Q: The target is a VRR-NUC domain-containing protein from Acinetobacter.

Target sequence: MSIRLNSKSRFKLDPFKKPMDQLKSTSKKKRLTPKERAALGLKPSEDDIQIQAIEECQYLKYMGIRVSEIIRHIPNGGLRSKSEAARLKRMGVKAGTPDLLIPVGKHGFIALWIECKTEDGDFLDSQIEQIPLLQKLGNKVVVCRSVADVINTIKSYLEI

Starting binder: GINELFYQLMAIYNEEREEATPEEIAYMRSLLDQVEAYLDVAEAAAGGASERYKRRLRHLRRAYELYAELLDEVIAAL

Here is the predicted structure of the unmutated complex.
Amino acid sequence: MSIRLNSKSRFKLDPFKKPMDQLKSTSKKKRLTPKERAALGLKPSEDDIQIQAIEECQYLKYMGIRVSEIIRHIPNGGLRSKSEAARLKRMGVKAGTPDLLIPVGKHGFIALWIECKTEDGDFLDSQIEQIPLLQKLGNKVVVCRSVADVINTIKSYLEI
Amino acid sequence: GINELFYQLMAIYNEEREEATPEEIAYMRSLLDQVEAYLDVAEAAAGGASERYKRRLRHLRRAYELYAELLDEVIAAL
């Protein structure tokens, strides 16, 4: 049941979870949740921020729709072969695209984009150019450095 | 640093606004002038720098140009 907290828990149904390399024993080498990492004194990674923020979006509603059904992750990263990276680039992957999209027009913007950074994270080279491009096209682009930042940004933008 | 200047530029274009005031325009121009001054110095000094660093400067220059175009659009809308 632990890997399968799956009937009512996001943690149990996650076939996408990967073992954390930081575990000391193979039998205990499980991917740490954001809460488990915090309990060990580890700072949250960008992935940790996104995962927990998406989980929290299940408890928010906009126009009767769970925000978890509205927000989407833009998969721009990850380890890839050179041939897969080239294929994805030909399919339109743009380096520097922000991590999260809420495709809802508000406040004169056509959509909200959220870039997740750790507390110490700097802009990547590609982000430096893509952010003003999206802003020029009428988007709001916000950098968030914590789960609370993401959730507060979403609530403010959606007025919820 | 230069990242802070870009963060400030990003933040100012996230604001909903009807028309920019002269004070807002002056602030936007001041930020752009500071970025341009940084780029002028960094590019002049980049002769022995790595290709990665030179590529970063090109991205920064392009971002500067986009924000300068955005300021032109703000002014034209008055």
């Amino acid at each position: 049941m632990s890997i399968r907290l799956n009937s009512k828990s996001r943690f149990k149904l996650d076939p996408f979870k990967k073992p954390m390399d930081q575990l000391k024993s193979t039998s205990k080498k499980k991917r740490l949740t954001p809460k488990e990492r915090a309990a060990l004194g580890l700072k949250p990674s960008e992935d940790d921020i996104q995962i927990q923020a998406i989980e929290e979006c299940q408890y928010l509603k906009y126009m009767g729709i769970r925000v978890s059904e509205i927000i989407r992750h833009i998969p721009n990263g990850g380890l890839r072969s050179k041939s897969e990276a080239a294929r994805l680039k030909r399919m339109g992957v743009k380096a520097g695209t922000p991590d999260l999209l809420i495709p809802v027009g508000k406040h004169g913007f056509i959509a909200l984009w959220i870039e997740c950074k750790t507390e110490d994270g700097d802009f990547l080279d590609s982000q430096i150019e893509q952010i003003p491009l999206l802003q020029k096209l009428g988007n709001k682009v916000v950098v968030c450095r914590s789960v609370a930042d993401v959730i507060n940004t979403i609530k403010s933008y959606l007025e919820i | 640093g230069i990242n802070e200047l870009f963060y400030q530029l990003m933040a100012i274009y996230n604001e909903e606004r009807e028309e920019a005031t002269p004070e807002e325009i002056a602030y936007m121009r001041s930020l752009l002038d500071q970025v341009e001054a940084y780029l002028d110095v960094a590019e002049a000094a980049a002769g022995g720098a790595s290709e990665r660093y030179k590529r970063r400067l090109r991205h920064l220059r392009r971002a500067y140009e986009l924000y300068a175009e955005l300021l032109d659009e703000v002014i034209a809308a008055l």

A: All structures and binding outcomes here are computed, and none has been measured experimentally.

Q: Assume N14I is introduced in the binder's first helix. Is binding predicted to drop?

A: Yes, it is predicted to drop. N14 hydrogen-bonds to the target's Q135 and V141 backbone and rests against K140. Isoleucine's side chain cannot form such bonds, a likely cause, and only grazes target F109 as the binder shifts. The starting design remains the baseline.

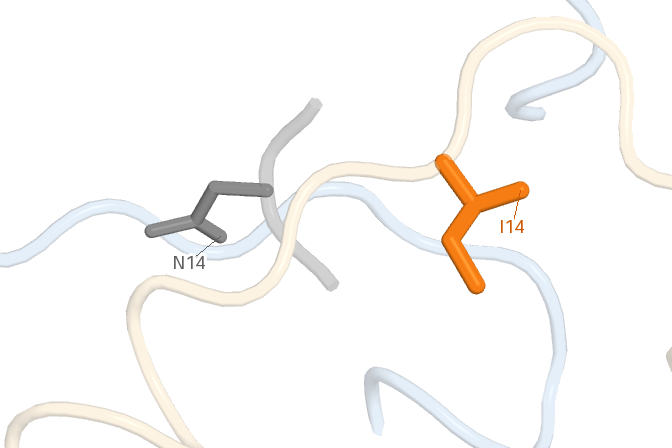
N14I, with the old binder overlaid on the new pose and no target residue near enough to draw; close-ups show old side chains gray, new ones orange and target residues blue. These views use one predicted model apiece and draw its polar contacts as dashes; the text follows the consensus of the predictions, so the two can differ.

Q: Do E15Q in helix 1 and E69Y in helix 3 push affinity up or down?

A: Down, in the prediction. Position 15 only brushes target F109 either way. Tyrosine at 69 still touches target K136 but cannot keep glutamate's salt bridge, and binder E73 loses its own bridge to that lysine. The lost charge pairing plausibly explains the drop.

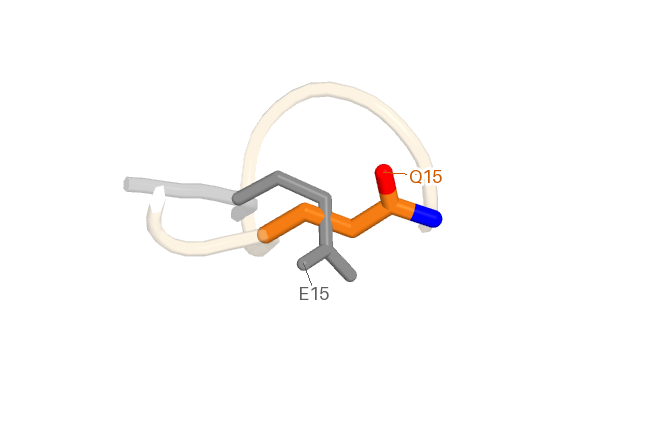
E15Q, with no target residue near enough to draw.

Q: Should M10Y in helix 1 with R62N in helix 3 be considered a gain-of-binding variant?

A: No, predicted binding is about neutral. The binder shifts, and tyrosine keeps methionine's contacts with target I131, Q135 and V143, trading F123 for V142 and a hydrogen bond to the V143 backbone. N62 hydrogen-bonds to target E129, which arginine lay against. Neither mutation is kept.

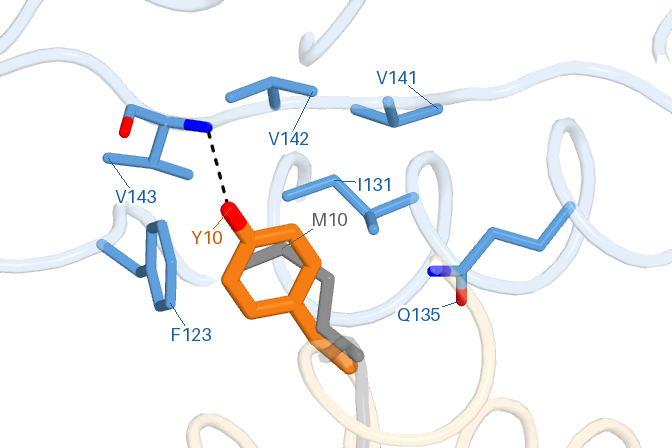
M10Y with target F123, I131, Q135, V141, V142 and V143.

Q: Suppose F6N goes into helix 1 and R52P into helix 3. Does predicted binding fall?

A: Yes, sharply, and no reliable bound arrangement emerges. F6 lies against target I128, while R52 hardly reaches target D125. Asparagine removes a hydrophobic ring and proline can disrupt a helix, so either could be responsible.

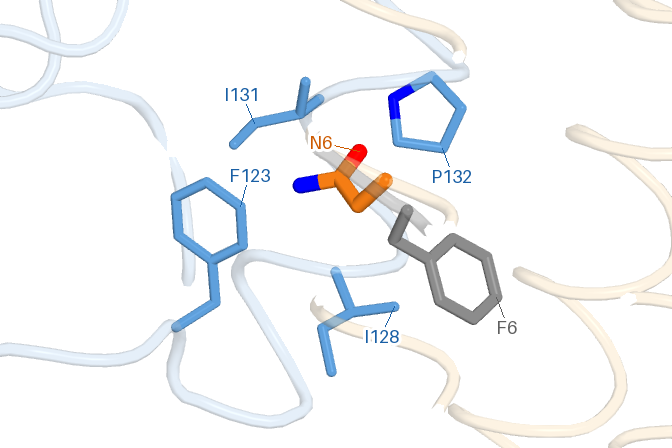
F6N with target F123, I128, I131 and P132.

Q: What is your view of L70M in helix 3: affinity up or down?

A: Up, by prediction. Leucine contacts only target K136, whereas methionine also reaches P132 and Q135. Its longer, flexible side chain seems to fit better along this target helix. L70M joins the baseline.

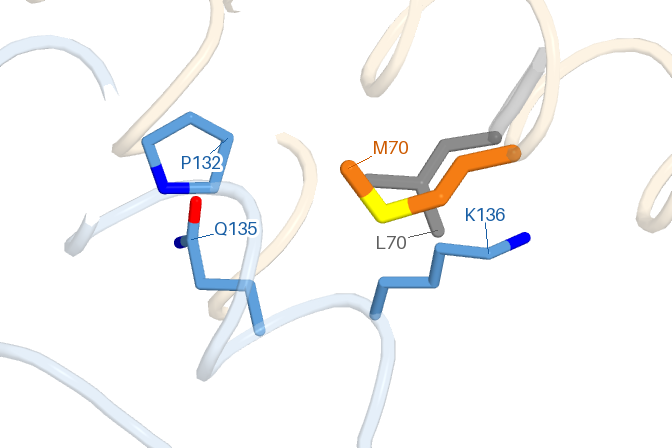
L70M with target P132, Q135 and K136.

Q: Does E16K in helix 1 with R55V in helix 3 count as a gain in binding?

A: No, the prediction is about level. Lysine loosens glutamate's contact with target H107, and position 55 stays at the fringe of target D125. As the binder moves, its F6 gains hydrophobic contacts while its Y7 and H59 lose hydrogen bonds, perhaps an even trade. The baseline stands.

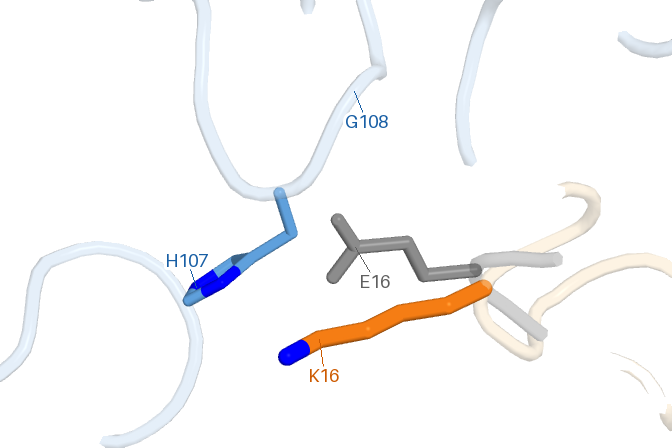
E16K with target H107 and G108.

Q: Assume R62Q and L66F, both in helix 3. Is binding predicted to drop?

A: Yes, steeply. Glutamine loses arginine's contact with target E129. Phenylalanine keeps leucine's partners, target P132 and L133, and adds K136, but the binder is displaced and its H59, A63 and M70 lose contacts. Extra bulk, lost charge or both may be to blame.

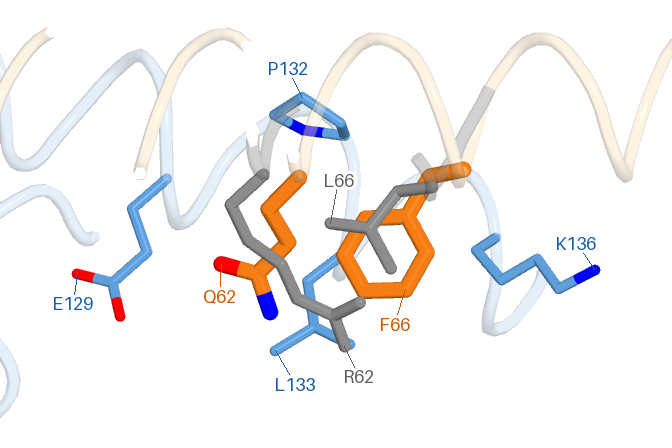
L66F and R62Q with target E129, P132, L133 and K136.

Q: Which way do Y7L in helix 1 and A63P in helix 3 move affinity?

A: The model says down. Leucine still meets target F123 but lacks tyrosine's hydrogen bond to R145. Proline adds target E129 and P132 to alanine's contact with I128, yet nearby binder residues H59, R62 and M70 lose contacts as the binder resettles. Proline may strain the helix, though its effect is not isolated.

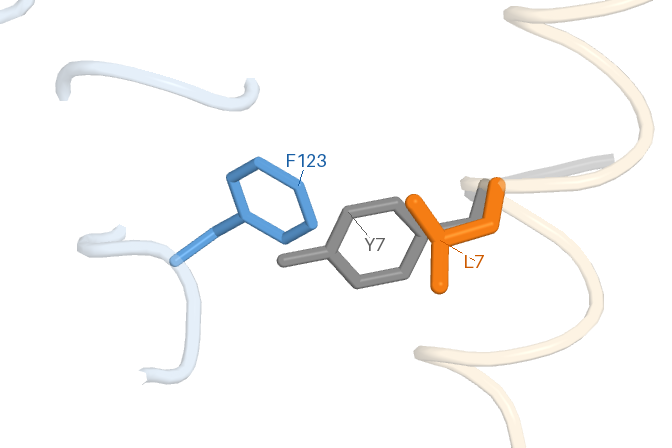
Y7L with target F123, the old binder overlaid on the new pose.

Q: Is R55E in helix 3 a gain-of-binding variant?

A: No, it is predicted to be about neutral. Arginine only skims target D125, and glutamate makes no lasting contact. This position seems too peripheral for a charge reversal to matter, and the baseline keeps R55.

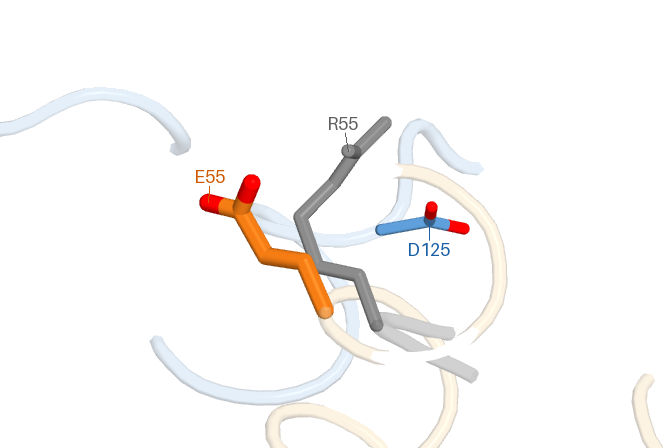
R55E with target D125.

Q: If helix 3 takes R56H and M70S, is binding expected to weaken?

A: Yes, it is expected to weaken greatly. Histidine replaces arginine's salt bridge to target D125 with a hydrogen bond. Serine is too short for methionine's reach across target P132, Q135 and K136, and only grazes the lysine. The binder shifts, probably because both ends of this contact surface are loosened.

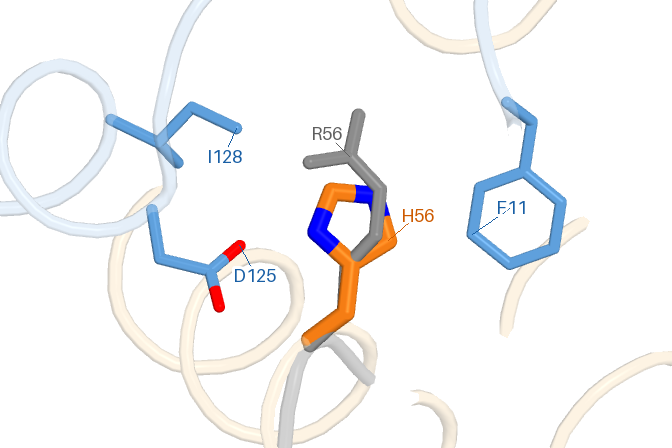
R56H with target F11, D125 and I128, the old binder overlaid on the new pose.

Q: I'd welcome your opinion on R62L with Y67R in helix 3. Up or down?

A: Far down in the prediction, with no dependable placement of the binder. The baseline has R62 against target E129, and Y67 against target P132 while hydrogen-bonding to Q135. Leucine cannot complement an acid, and arginine puts charge where a ring sat. Their shares of the loss cannot be separated.

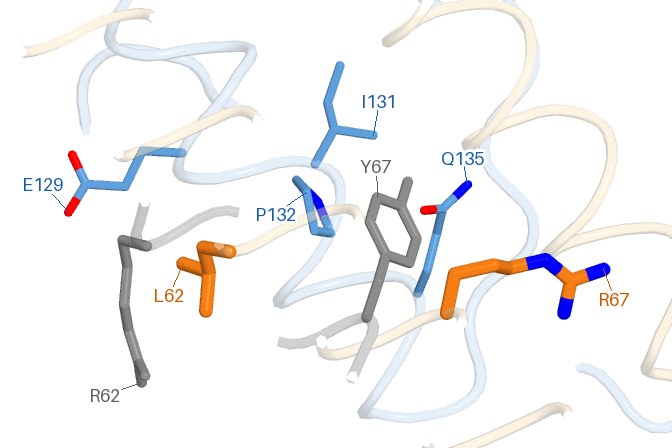
Y67R and R62L with target E129, I131, P132 and Q135.

Q: Should Y53E with A63G, both in helix 3, be considered a gain-of-binding variant?

A: Yes, it gains predicted binding. Position 53 has no stable target contact before or after. Alanine at 63 presses on target I128, whereas glycine only brushes I128, E129 and P132. The binder repositions, bringing its N3 and Y7 to target D122 and its F6 onto I128. Removing the methyl group may allow this, but neither mutation is tested alone. Both enter the baseline.

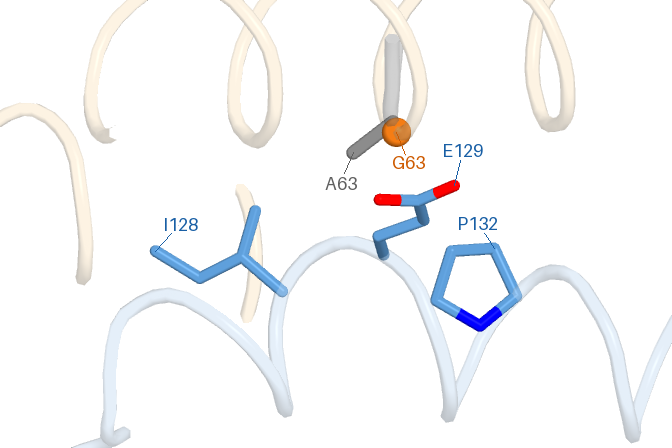
A63G with target I128, E129 and P132.

Q: Assume Y7F in helix 1. Is binding predicted to drop?

A: No, it is predicted to stay about level. Tyrosine hydrogen-bonds to target D122, R145 and the F123 backbone. Phenylalanine gives up those bonds but stays against F123 and adds V143, while binder N3 takes over bonding to the F123 backbone. The hydroxyl appears dispensable, though the baseline is unchanged.

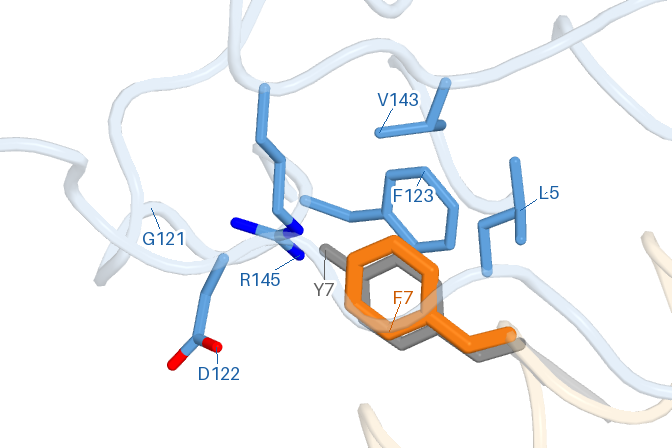
Y7F with target L5, G121, D122, F123, V143 and R145.

Q: Do A46S in helix 2 and L60E in helix 3 raise or lower affinity?

A: Neither, the prediction suggests. Position 46 stays off the interface. Glutamate lies against target I128 as leucine does, perhaps through its methylene groups. Binder R56 gains a hydrogen bond to the target's F123 backbone as binder Y7 loses its bonds there and to D122. Neither mutation is carried forward.

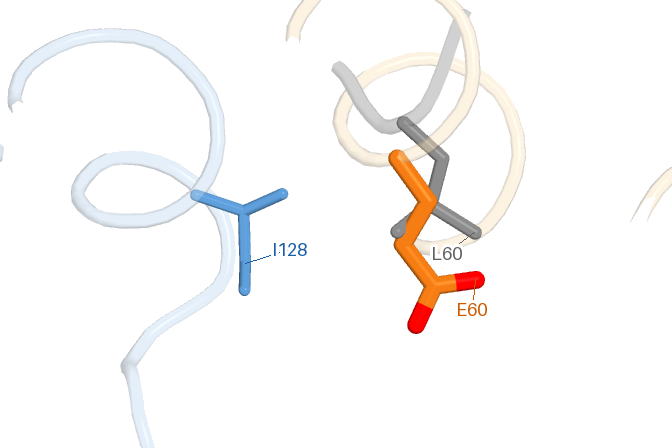
L60E with target I128.

Q: Would you class E4R with R17M, both in helix 1, as gaining binding?

A: No, computed binding hardly changes. Neither residue at position 4 engages the target, and methionine at 17 gives up arginine's contact with target M1. That contact with the chain's very end seems to matter little. The baseline stays.

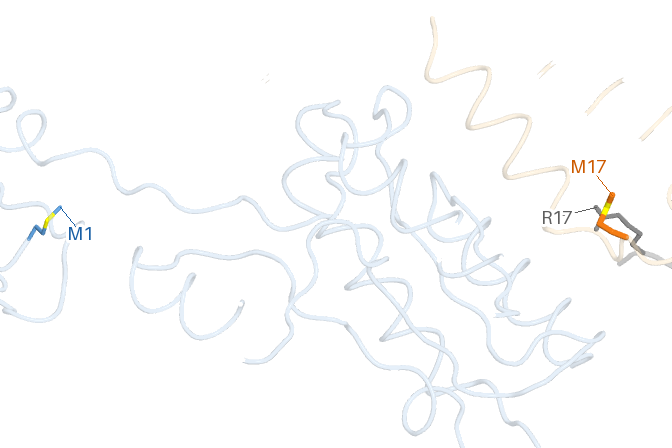
R17M with target M1.

Q: Suppose helix 1 carries Y13H and N14F. Does predicted binding decline?

A: Yes, it declines. Phenylalanine loses asparagine's links to target Q135, K140 and V141 and meets target I3 instead. Where Y13 only skims target F109 and Q135, histidine contacts F109 and K140 and picks up the V141 backbone bond. Still, the binder shifts and its M10 leaves target V143. As with N14I, losing the small polar side chain is a plausible cause.

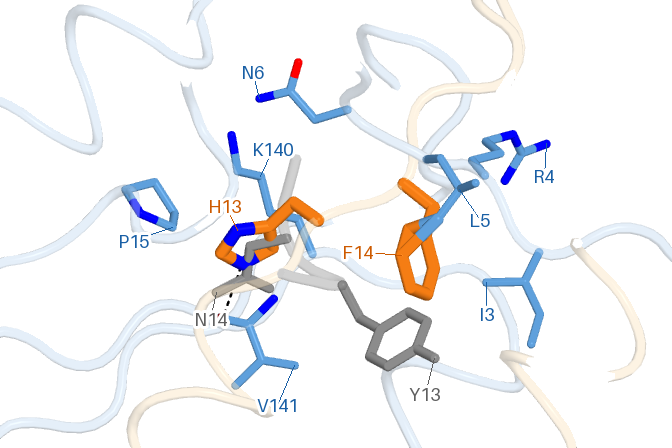
N14F and Y13H with target I3, R4, L5, N6, P15, K140 and V141, the old binder overlaid on the new pose.

Q: Does Y7D in helix 1 push affinity up or down?

A: Down, as modelled. Aspartate loses tyrosine's hydrogen bonds and scarcely reaches target F123, and binder N3 lets go of target D122. Since phenylalanine is tolerated without those bonds, the likelier causes are the missing ring and a negative charge near D122.

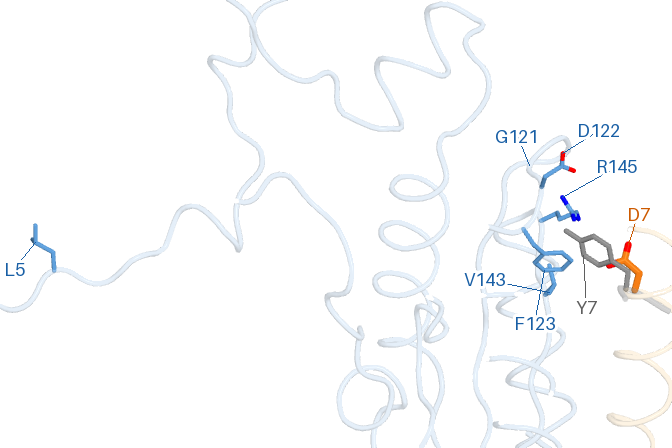
Y7D with target L5, G121, D122, F123, V143 and R145.

Q: Should Y7F with E16L, both in helix 1, be considered a gain-of-binding variant?

A: Yes, a gain is predicted. F7 trades tyrosine's hydrogen bonds for close contact with target D122, F123 and V143. Leucine drops glutamate's hydrogen bond to target H107 and finds no steady partner, while binder M10 leaves target F123 and gains V141 and V142. Y7F alone is neutral, so E16L appears to contribute, by itself or in combination, though its own contacts do not explain how. Both join the baseline.

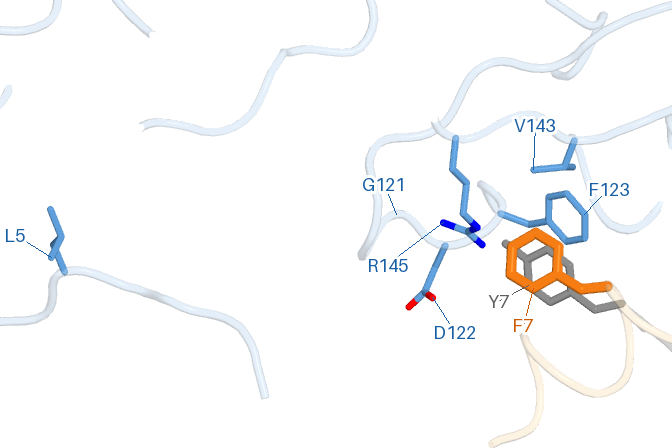
Y7F with target L5, G121, D122, F123, V143 and R145.

Q: Assume E18Q in helix 1 and L60I in helix 3. Is binding predicted to drop?

A: No, it is predicted to hold about steady. Glutamine stays against target F109 but loses glutamate's salt bridge to K140, and isoleucine keeps leucine's contact with target I128. That bridge seems nonessential. Neither mutation is adopted.

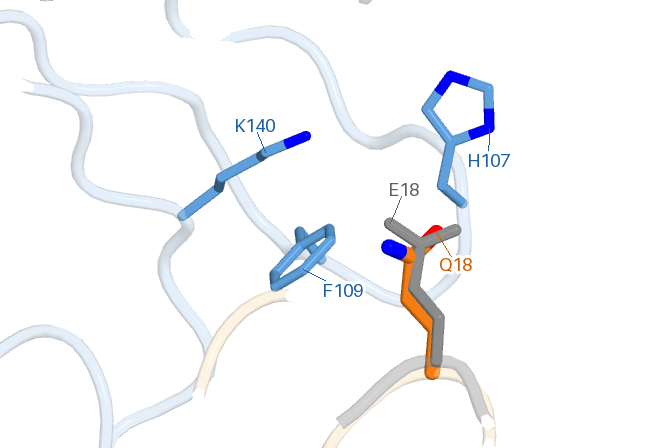
E18Q with target H107, F109 and K140.

Q: Which design comes out best overall?

A: The one carrying Y7F, E16L, Y53E, A63G and L70M. Its predicted binding is far better than the starting design's, and its interface is modelled with confidence.

Final binder: GINELFFQLMAIYNELREEATPEEIAYMRSLLDQVEAYLDVAEAAAGGASEREKRRLRHLRRGYELYAEMLDEVIAAL

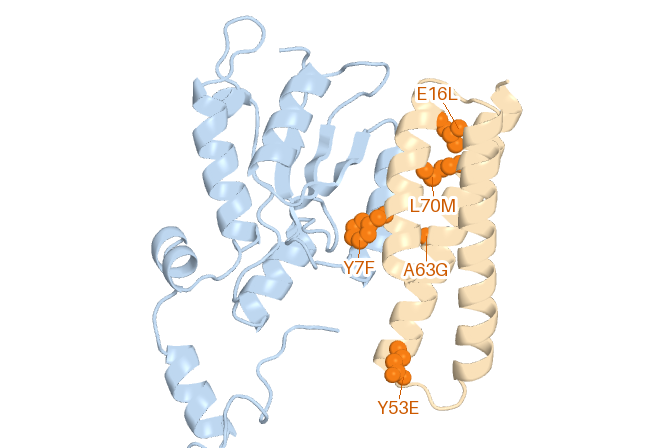
The whole final complex, with the target pale blue, the binder pale orange and side chains that differ from the start as orange spheres.

Q: What does this target want from a binder?

A: In binder helix 1, the predictions favor hydrophobic F6 and M10 and an aromatic ring at 7, covering target F123, I128, I131 and V141 to V143. Beside them, they favor asparagine at 14, bonding to target Q135 and the V141 backbone.

In helix 3, they favor L66, Y67 and a long, flexible M70 around target P132, with complementary partners nearby: R56 for target D125, H59 and R62 for E129, and acidic side chains for K136. Glycine at 63 is favored together with E53. Apart from methionine at 70, this helix's preferences rest on paired mutations or contacts alone, so they are less certain.

Binder positions 4, 17, 18, 46, 55 and 60 tolerate the substitutions tried. The predictions argue against hydrophobic replacements for N14 and aspartate at 7 and, more tentatively, against proline in helix 3, shrinking F6 or M70, enlarging L66, replacing Y67 with arginine, or giving up the salt bridges to target D125 and K136.